# Minibinder mutations against a Deinococcus zinc finger CGNR domain-containing protein

Target sequence: MGFEGLTLLGGRLCLDFCNTAAYRATAQEQEFLKGGYADLLDWCIYAGTLSEPESTRLKGQAQDHPAQAQQTFRDALKRRATLYSLFHHLAQAEAIPPEFLQELNAAQQHAMSRRQLIRQPDGTFTWTWLPCTALSDVLDPIVASASELLVEGDLSRVRQCPGCGWLFYDSSRNRSRTWCDMQFCGNRAKARRHLAKIRTQTTPSANTGPGKA

Starting binder: GLSEEEKESELILKIMIEYTTLMELSPDKDLDKLIKMVKKEMDKHGLSEQKFKQVAFSVKMIILEN

Predicted structure:
Amino acid sequence: MGFEGLTLLGGRLCLDFCNTAAYRATAQEQEFLKGGYADLLDWCIYAGTLSEPESTRLKGQAQDHPAQAQQTFRDALKRRATLYSLFHHLAQAEAIPPEFLQELNAAQQHAMSRRQLIRQPDGTFTWTWLPCTALSDVLDPIVASASELLVEGDLSRVRQCPGCGWLFYDSSRNRSRTWCDMQFCGNRAKARRHLAKIRTQTTPSANTGPGKA
Amino acid sequence: GLSEEEKESELILKIMIEYTTLMELSPDKDLDKLIKMVKKEMDKHGLSEQKFKQVAFSVKMIILEN
């Protein structure tokens, strides 16, 4: 798996997709989808929404149509930015700009056209996906996840990690989850505070510069 | 009392604090050497390569932030 350091901690597929970037607008900005459309497909396998045989077929299709694959990948990154902005506003309890919802509505209409009801042997019903035919069809489960979160989710549980900017759904009983991952982002914040304290105590220019002892 | 996850989380915190402090107080400021030392420490505790890469990223980010 080529996604070292990328953990699926969002609690929803659409949030995990947003989290394929981190530390936006900082010197530490991370892009996890560096290799174009092929990396998008590899991520879909990692996230569990695409099978290996289907990925192989789509990679071949992308190789045969490289300009189309490049455009599809740019569109996927634009979709990620739209979803990130939408859920960022929700995590801040802010109004959602209408253009984000308009864009999502167009995308979710396509995603719904690819869903098929099936009846399982136990008599219950579930959704399945028609096979991908277009390169962009891999985005449909992500869009469906966003629509489902907006319609059925408790939106007050959509949070943004103060450490890395990742979005997550706080499933904790007391709504007490602050970090996307306590083990790393929470601990990083603690270690940063410790280092800042050390630097304040040992900063020689503050002790030897004009006007400061 | 602590779960295995909580014990591991405390260990990771201790490693982050120890090695960012060591870097700050060290005269040579050799980040590559520091990361090798973190790798050795994590290997002693049986922590996975994936976790080492996350800790190494974290240590680098803490040190280089400012």

All structures and effects on binding here are computed predictions, not measurements.

## Round 1: Ser9Ala and Lys51Arg

Problem: Does binding survive alanine in place of the binder's Ser9 and arginine in place of Lys51?

Solution: No, predicted binding weakens sharply, and the starting design remains the current lead. Ser9, in helix 1, hydrogen-bonds to target Asn187, while Lys51, in helix 3, rests against target Phe184. Losing the serine hydroxyl may matter, but the variant cannot be placed reliably, so its contacts are unknown.

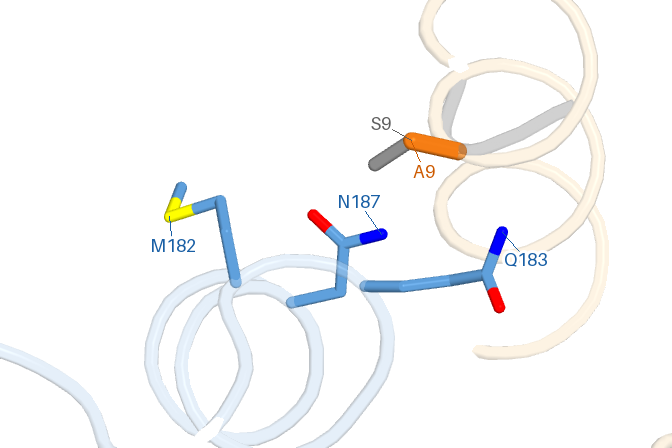
Ser9Ala, overlaid on the earlier pose near target Gln183 and Asn187, with the old side chain gray, the new orange and target residues blue. The close-ups each come from a single predicted structure, whose polar contacts are dashed; some don't hold up in repeat predictions, and the text doesn't count them.

## Round 2: Gln54Met and Ser58Gln

Problem: Do methionine in place of Gln54 and glutamine in place of Ser58 improve binding, or are they a liability?

Solution: They improve predicted binding, and this becomes the current lead. On helix 3, Gln54 touches only target Phe184, whereas flexible, nonpolar Met54 also reaches the target's Gly5, Leu6 and Thr7. Gln58 keeps serine's hydrogen bond to target Arg188 and adds contact with Phe184. Binder Gln50 gains hydrogen bonds to target Thr7 and Tyr46. Either mutation could be responsible.

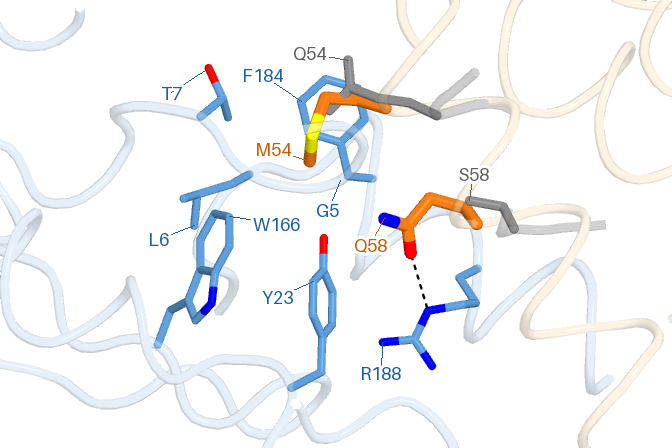
Gln54Met and Ser58Gln near target Gly5, Leu6, Thr7, Phe184 and Arg188.

## Round 3: Ser9Asn and Gln58Asp

Problem: Do asparagine in place of Ser9 and aspartate in place of Gln58 cost us anything in binding?

Solution: Yes, much predicted binding is lost, so both are dropped. Asn9 still bonds to target Asn187, but the backbone hydrogen bond disappears. Asp58 forms a salt bridge with target Arg188 yet leaves Phe184, and binder Gln50 loses its hydrogen bonds. Pairing charges apparently cannot offset these losses.

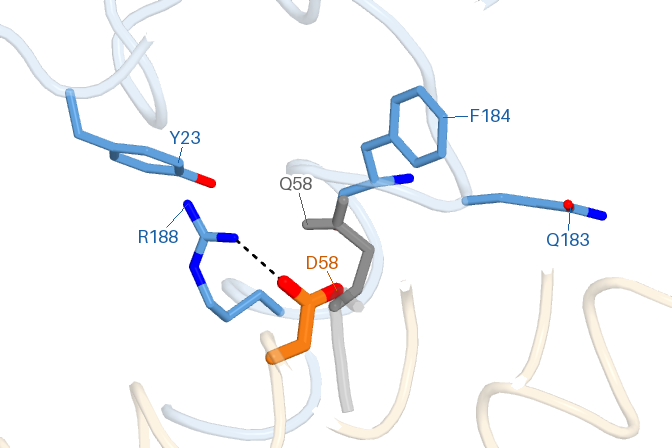
Gln58Asp near target Phe184 and Arg188.

## Round 4: Ile12Leu and Met61Tyr

Problem: What do leucine in place of Ile12 and tyrosine in place of Met61 do to affinity?

Solution: They lower predicted affinity, and the current lead stands. Leu12, in helix 1, touches target Gln183 as isoleucine does. Met61, in helix 3, lies among the target's Tyr23, Thr26, Gln28 and Arg188. Tyr61 misses Thr26, and binder Gln50's hydrogen bonds vanish. A rigid ring may fit less well, though Leu12 could contribute.

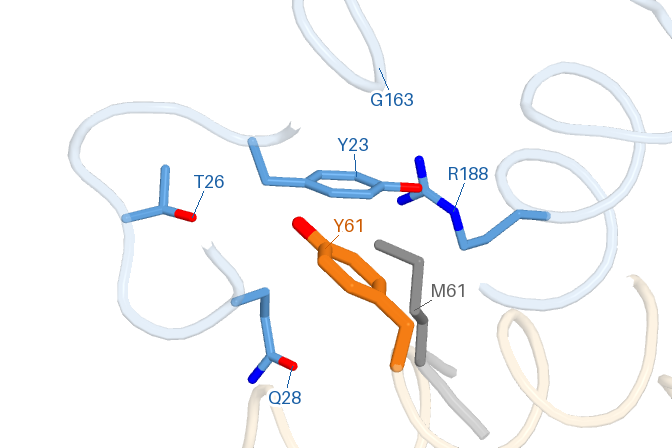
Met61Tyr near target Tyr23, Thr26, Gln28 and Arg188.

## Round 5: Lys53Gln

Problem: Does binding survive glutamine in place of Lys53?

Solution: Yes, predicted binding is essentially intact, and the current lead stays. Both side chains reach from helix 3 to target Glu4, suggesting that a positive charge is dispensable here.

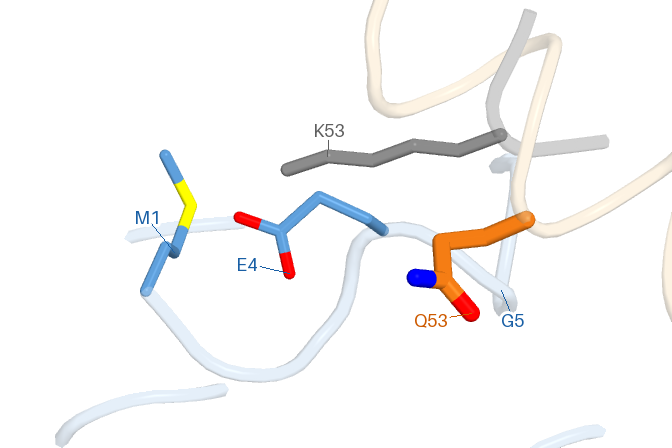
Lys53Gln beside target Glu4.

## Round 6: Glu8Gln and Met54Tyr

Problem: Do glutamine in place of Glu8 and tyrosine in place of Met54 improve binding, or are they a liability?

Solution: They are a large predicted liability and are discarded. Gln8, in helix 1, preserves the hydrogen bond to target Gln183. Tyr54 keeps the target's Gly5 and Phe184 but loses Leu6 and Thr7. Poor fit of the ring is plausible, although Glu8's charge is also gone.

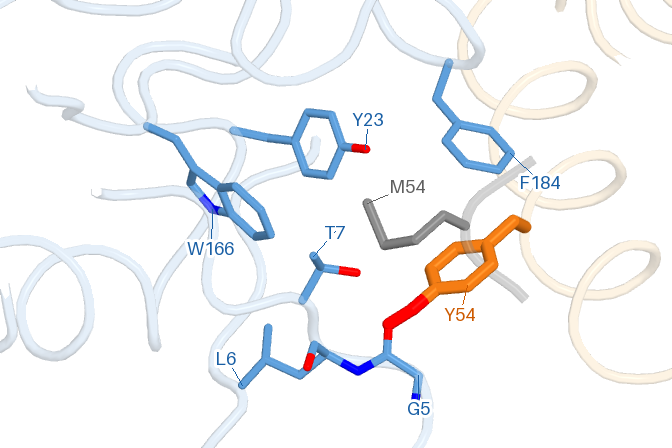
Met54Tyr near target Gly5, Leu6, Thr7 and Phe184.

## Round 7: Lys53Gln and Glu65Asp

Problem: Do glutamine in place of Lys53 and aspartate in place of Glu65 cost us anything in binding?

Solution: No, predicted binding gains, and both enter the current lead. Gln53 still touches target Glu4. At the end of helix 3, shorter Asp65 gives up the salt bridge to target Arg192, keeps a hydrogen bond to target Ala27's backbone, and settles against Thr26 and Ala27. Binder Phe57 gains target Gln30 and Phe32. Since Gln53 alone is neutral, the benefit probably comes from Asp65 or the combination.

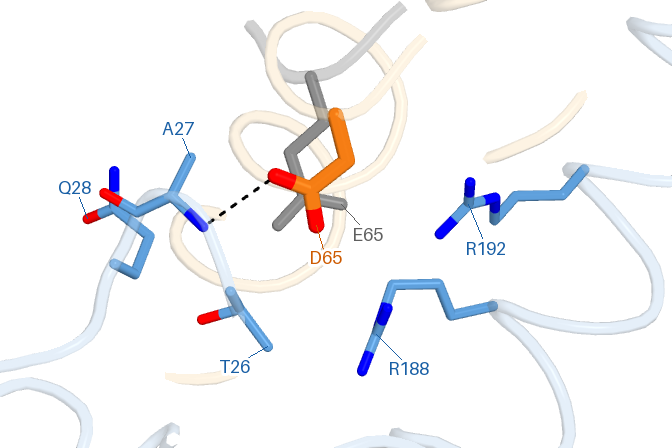
Glu65Asp near target Thr26, Ala27 and Arg192.

## Round 8: Ile12Thr and Phe57Pro

Problem: What do threonine in place of Ile12 and proline in place of Phe57 do to affinity?

Solution: Nothing meaningful; predicted affinity holds steady, and neither is kept. Thr12 adds a hydrogen bond to target Asn187. Pro57 retains the target's Tyr23 and Gln28 but loses Gly5, Gln30 and Phe32. Proline also tends to disrupt helices, so the tie is surprising; Thr12 may compensate.

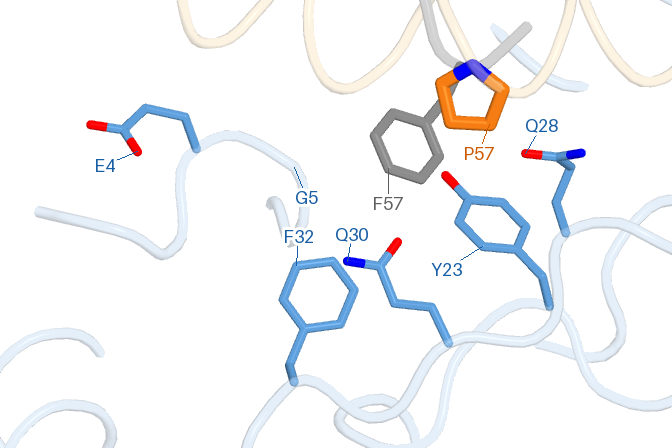
Phe57Pro near target Gly5, Tyr23, Gln28, Gln30 and Phe32.

## Round 9: Pro27Gly

Problem: Does binding survive glycine in place of the binder's Pro27?

Solution: Yes, and it is predicted to improve, making this the current lead. Neither residue in this binder loop holds a lasting contact with the target, though binder Phe57 now reaches target Glu4. Added flexibility might let the helices settle differently, but the contacts offer little explanation.

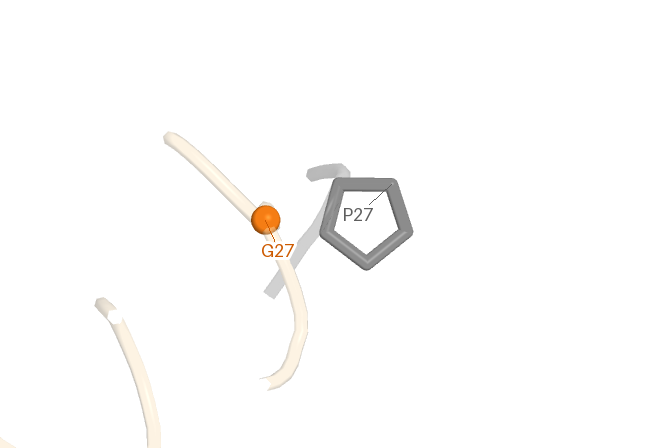
Pro27Gly, with no target residue close enough to draw.

## Round 10: Glu24Pro and Met61Phe

Problem: Do proline in place of Glu24 and phenylalanine in place of Met61 improve binding, or are they a liability?

Solution: They are a severe predicted liability, so the current lead stands. Glu24 touches target Leu195 and forms a salt bridge with target Arg199. Proline loses both and may distort helix 1. Phe61, like tyrosine earlier, misses target Thr26. Either change could hurt.

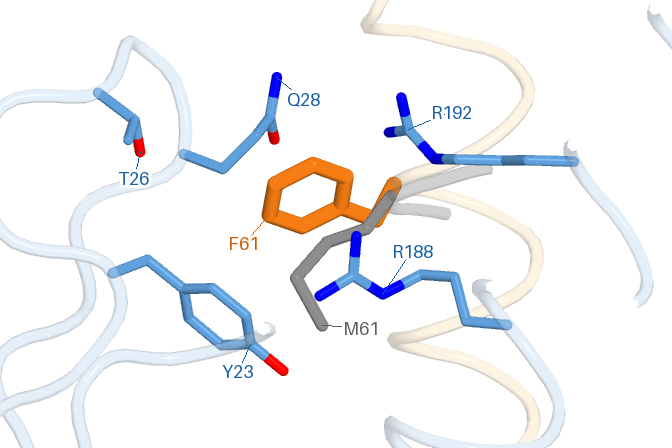
Met61Phe near target Tyr23, Thr26, Gln28 and Arg188.

## Round 11: Met54Ile

Problem: Does isoleucine in place of Met54 cost us anything in binding?

Solution: Yes, predicted binding falls steeply, and methionine stays. In the current lead, Met54 touches the target's Gly5, Leu6, Thr7, Trp166 and Phe184. Shorter, branched isoleucine misses Leu6 and Trp166, suggesting that reach and shape matter beyond hydrophobicity.

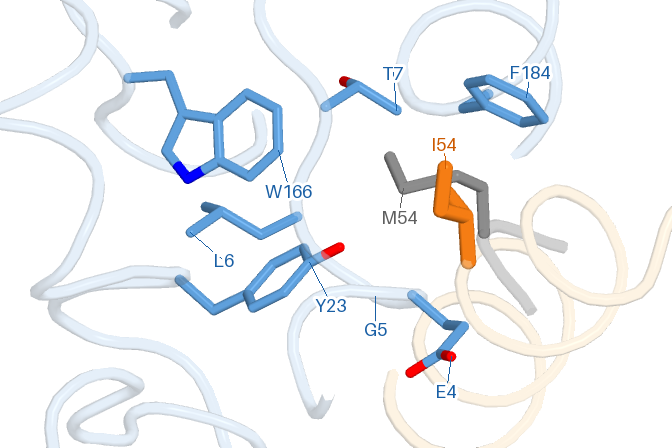
Met54Ile near target Leu6, Trp166 and Phe184.

## Round 12: Gln53His and Met54Asp

Problem: What do histidine in place of Gln53 and aspartate in place of Met54 do to affinity?

Solution: They lower predicted affinity greatly and are not kept. His53 gains a hydrogen bond to target Glu4, but Asp54 abandons methionine's contacts, only grazing target Thr7. A short, charged side chain probably suits this largely nonpolar pocket poorly.

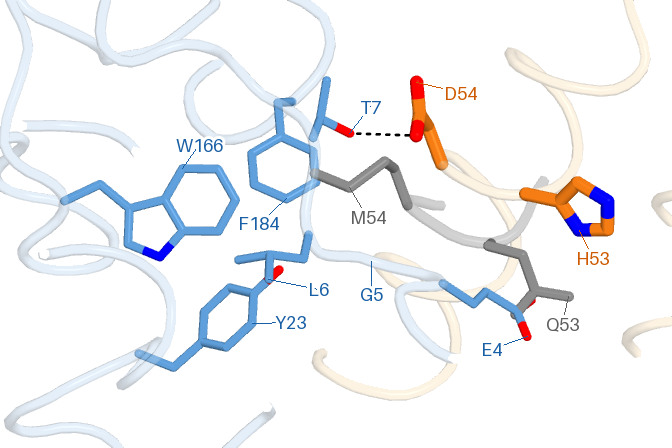
Gln53His and Met54Asp near target Glu4, Thr7, Trp166 and Phe184.

## Round 13: Glu8Thr and Met54Ile

Problem: Does binding survive threonine in place of Glu8 and isoleucine in place of Met54?

Solution: No, predicted binding weakens, leaving the current lead unchanged. Thr8 loses the hydrogen bond to target Gln183, and Ile54 again misses target Leu6 and Trp166. The decline is milder than with Ile54 alone, so Thr8 cannot be blamed; the contacts do not explain the difference.

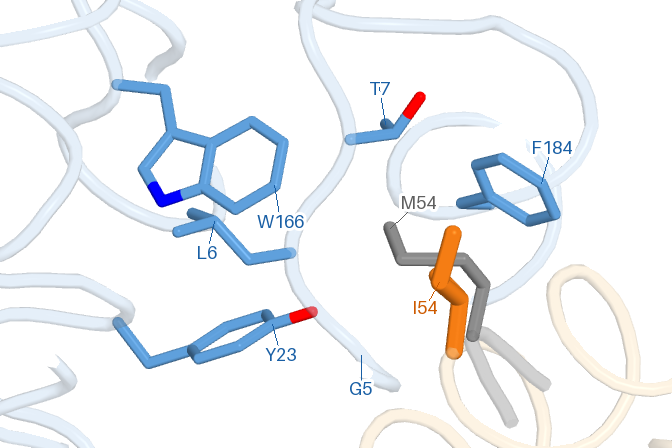
Met54Ile near target Leu6, Thr7, Trp166 and Phe184.

## Round 14: Glu8Asp and Lys60Ile

Problem: Do aspartate in place of Glu8 and isoleucine in place of Lys60 improve binding, or are they a liability?

Solution: They are a major predicted liability and are dropped. Asp8 keeps the charge but seems too short to hydrogen-bond to target Gln183. On helix 3, Ile60 loses lysine's contact with target Gln28. Both give up reach, and their effects cannot be separated.

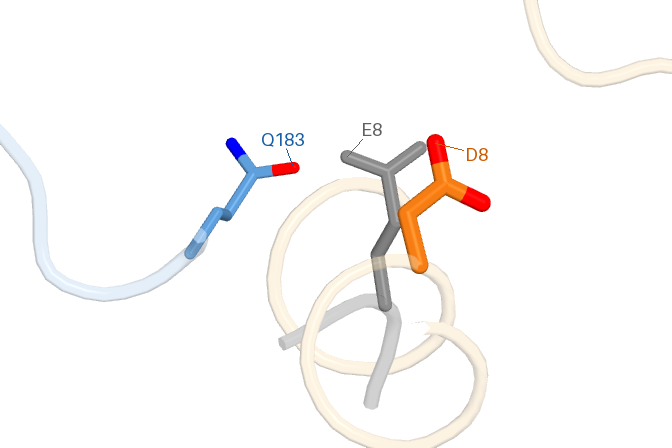
Glu8Asp beside target Gln183.

## Round 15: Val55Ala

Problem: Does alanine in place of Val55 cost us anything in binding?

Solution: Yes, the predicted loss is large, and valine stays. Val55, in helix 3, presses against target Phe184, which alanine no longer reaches. Binder Phe57 and Lys60 also lose contacts, so this small hydrophobic contact may help seat the helix.

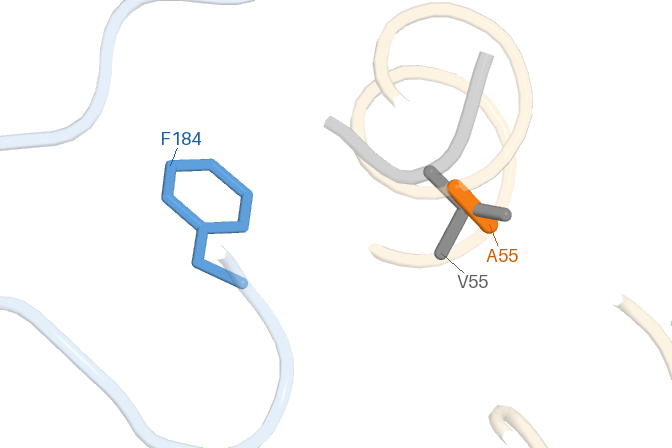
Val55Ala beside target Phe184.

## Round 16: Lys51Phe and Phe57Leu

Problem: What do phenylalanine in place of Lys51 and leucine in place of Phe57 do to affinity?

Solution: They lower predicted affinity sharply, and the current lead stands. Phe51 trades a hydrogen bond to target Gln183 for packing against Gln183 and Phe184. Leu57 loses the target's Glu4, Gly5 and Phe32. Pro57 sheds similar contacts without a net penalty in its pair, so Phe51 may matter more, though neither is tested alone.

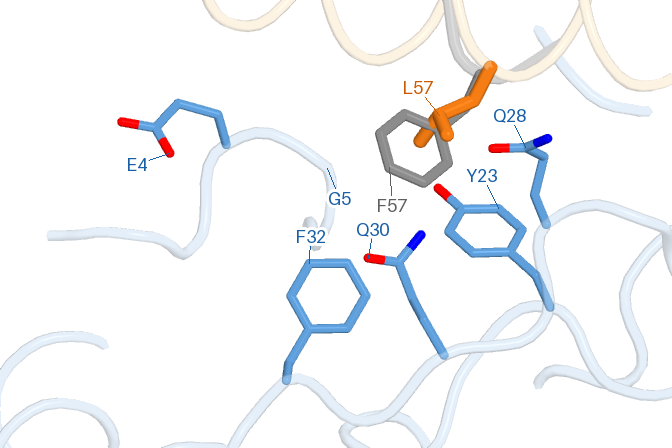
Phe57Leu near target Glu4, Gly5, Tyr23, Gln28 and Phe32.

## What this target wants

The best design is the lead from round 9: GLSEEEKESELILKIMIEYTTLMELSGDKDLDKLIKMVKKEMDKHGLSEQKFQMVAFQVKMIILDN

It carries Gly27, Gln53, Met54, Gln58 and Asp65. Its predicted binding is far better than the start's, with a confidently modelled interface.

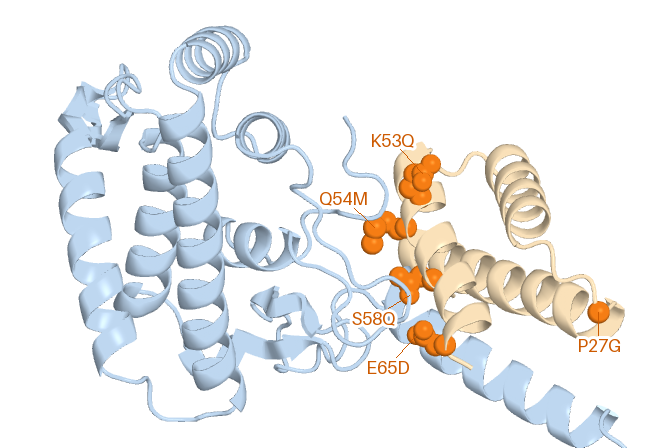
The final complex, with the target pale blue, the binder pale orange and side chains that differ from the start as orange spheres.

On binder helix 3, the predictions most clearly favor long, flexible, nonpolar Met54 by the target's Leu6, Trp166 and Phe184, with Val55 also against Phe184. With less isolated evidence, they favor neutral Gln58 at target Arg188, flexible Met61 and short Asp65 along the target's Tyr23 to Gln28 loop, and Lys51 bonding to target Gln183. Position 53 accepts lysine or glutamine, and Phe57 packs broadly but may be replaceable.

On helix 1, they favor keeping small, polar Ser9 at target Asn187 and acidic Glu24 at target Arg199. Glu8 bonds to target Gln183, though its importance is unresolved. Glycine is preferred at binder position 27, away from the interface.

The predictions argue against isoleucine at 54 and alanine at 55. From paired mutations only, they also discourage tyrosine or aspartate at 54, aspartate at 58, aromatic rings at 61 and proline at 24. Overall, close fit appears to matter more than extra salt bridges.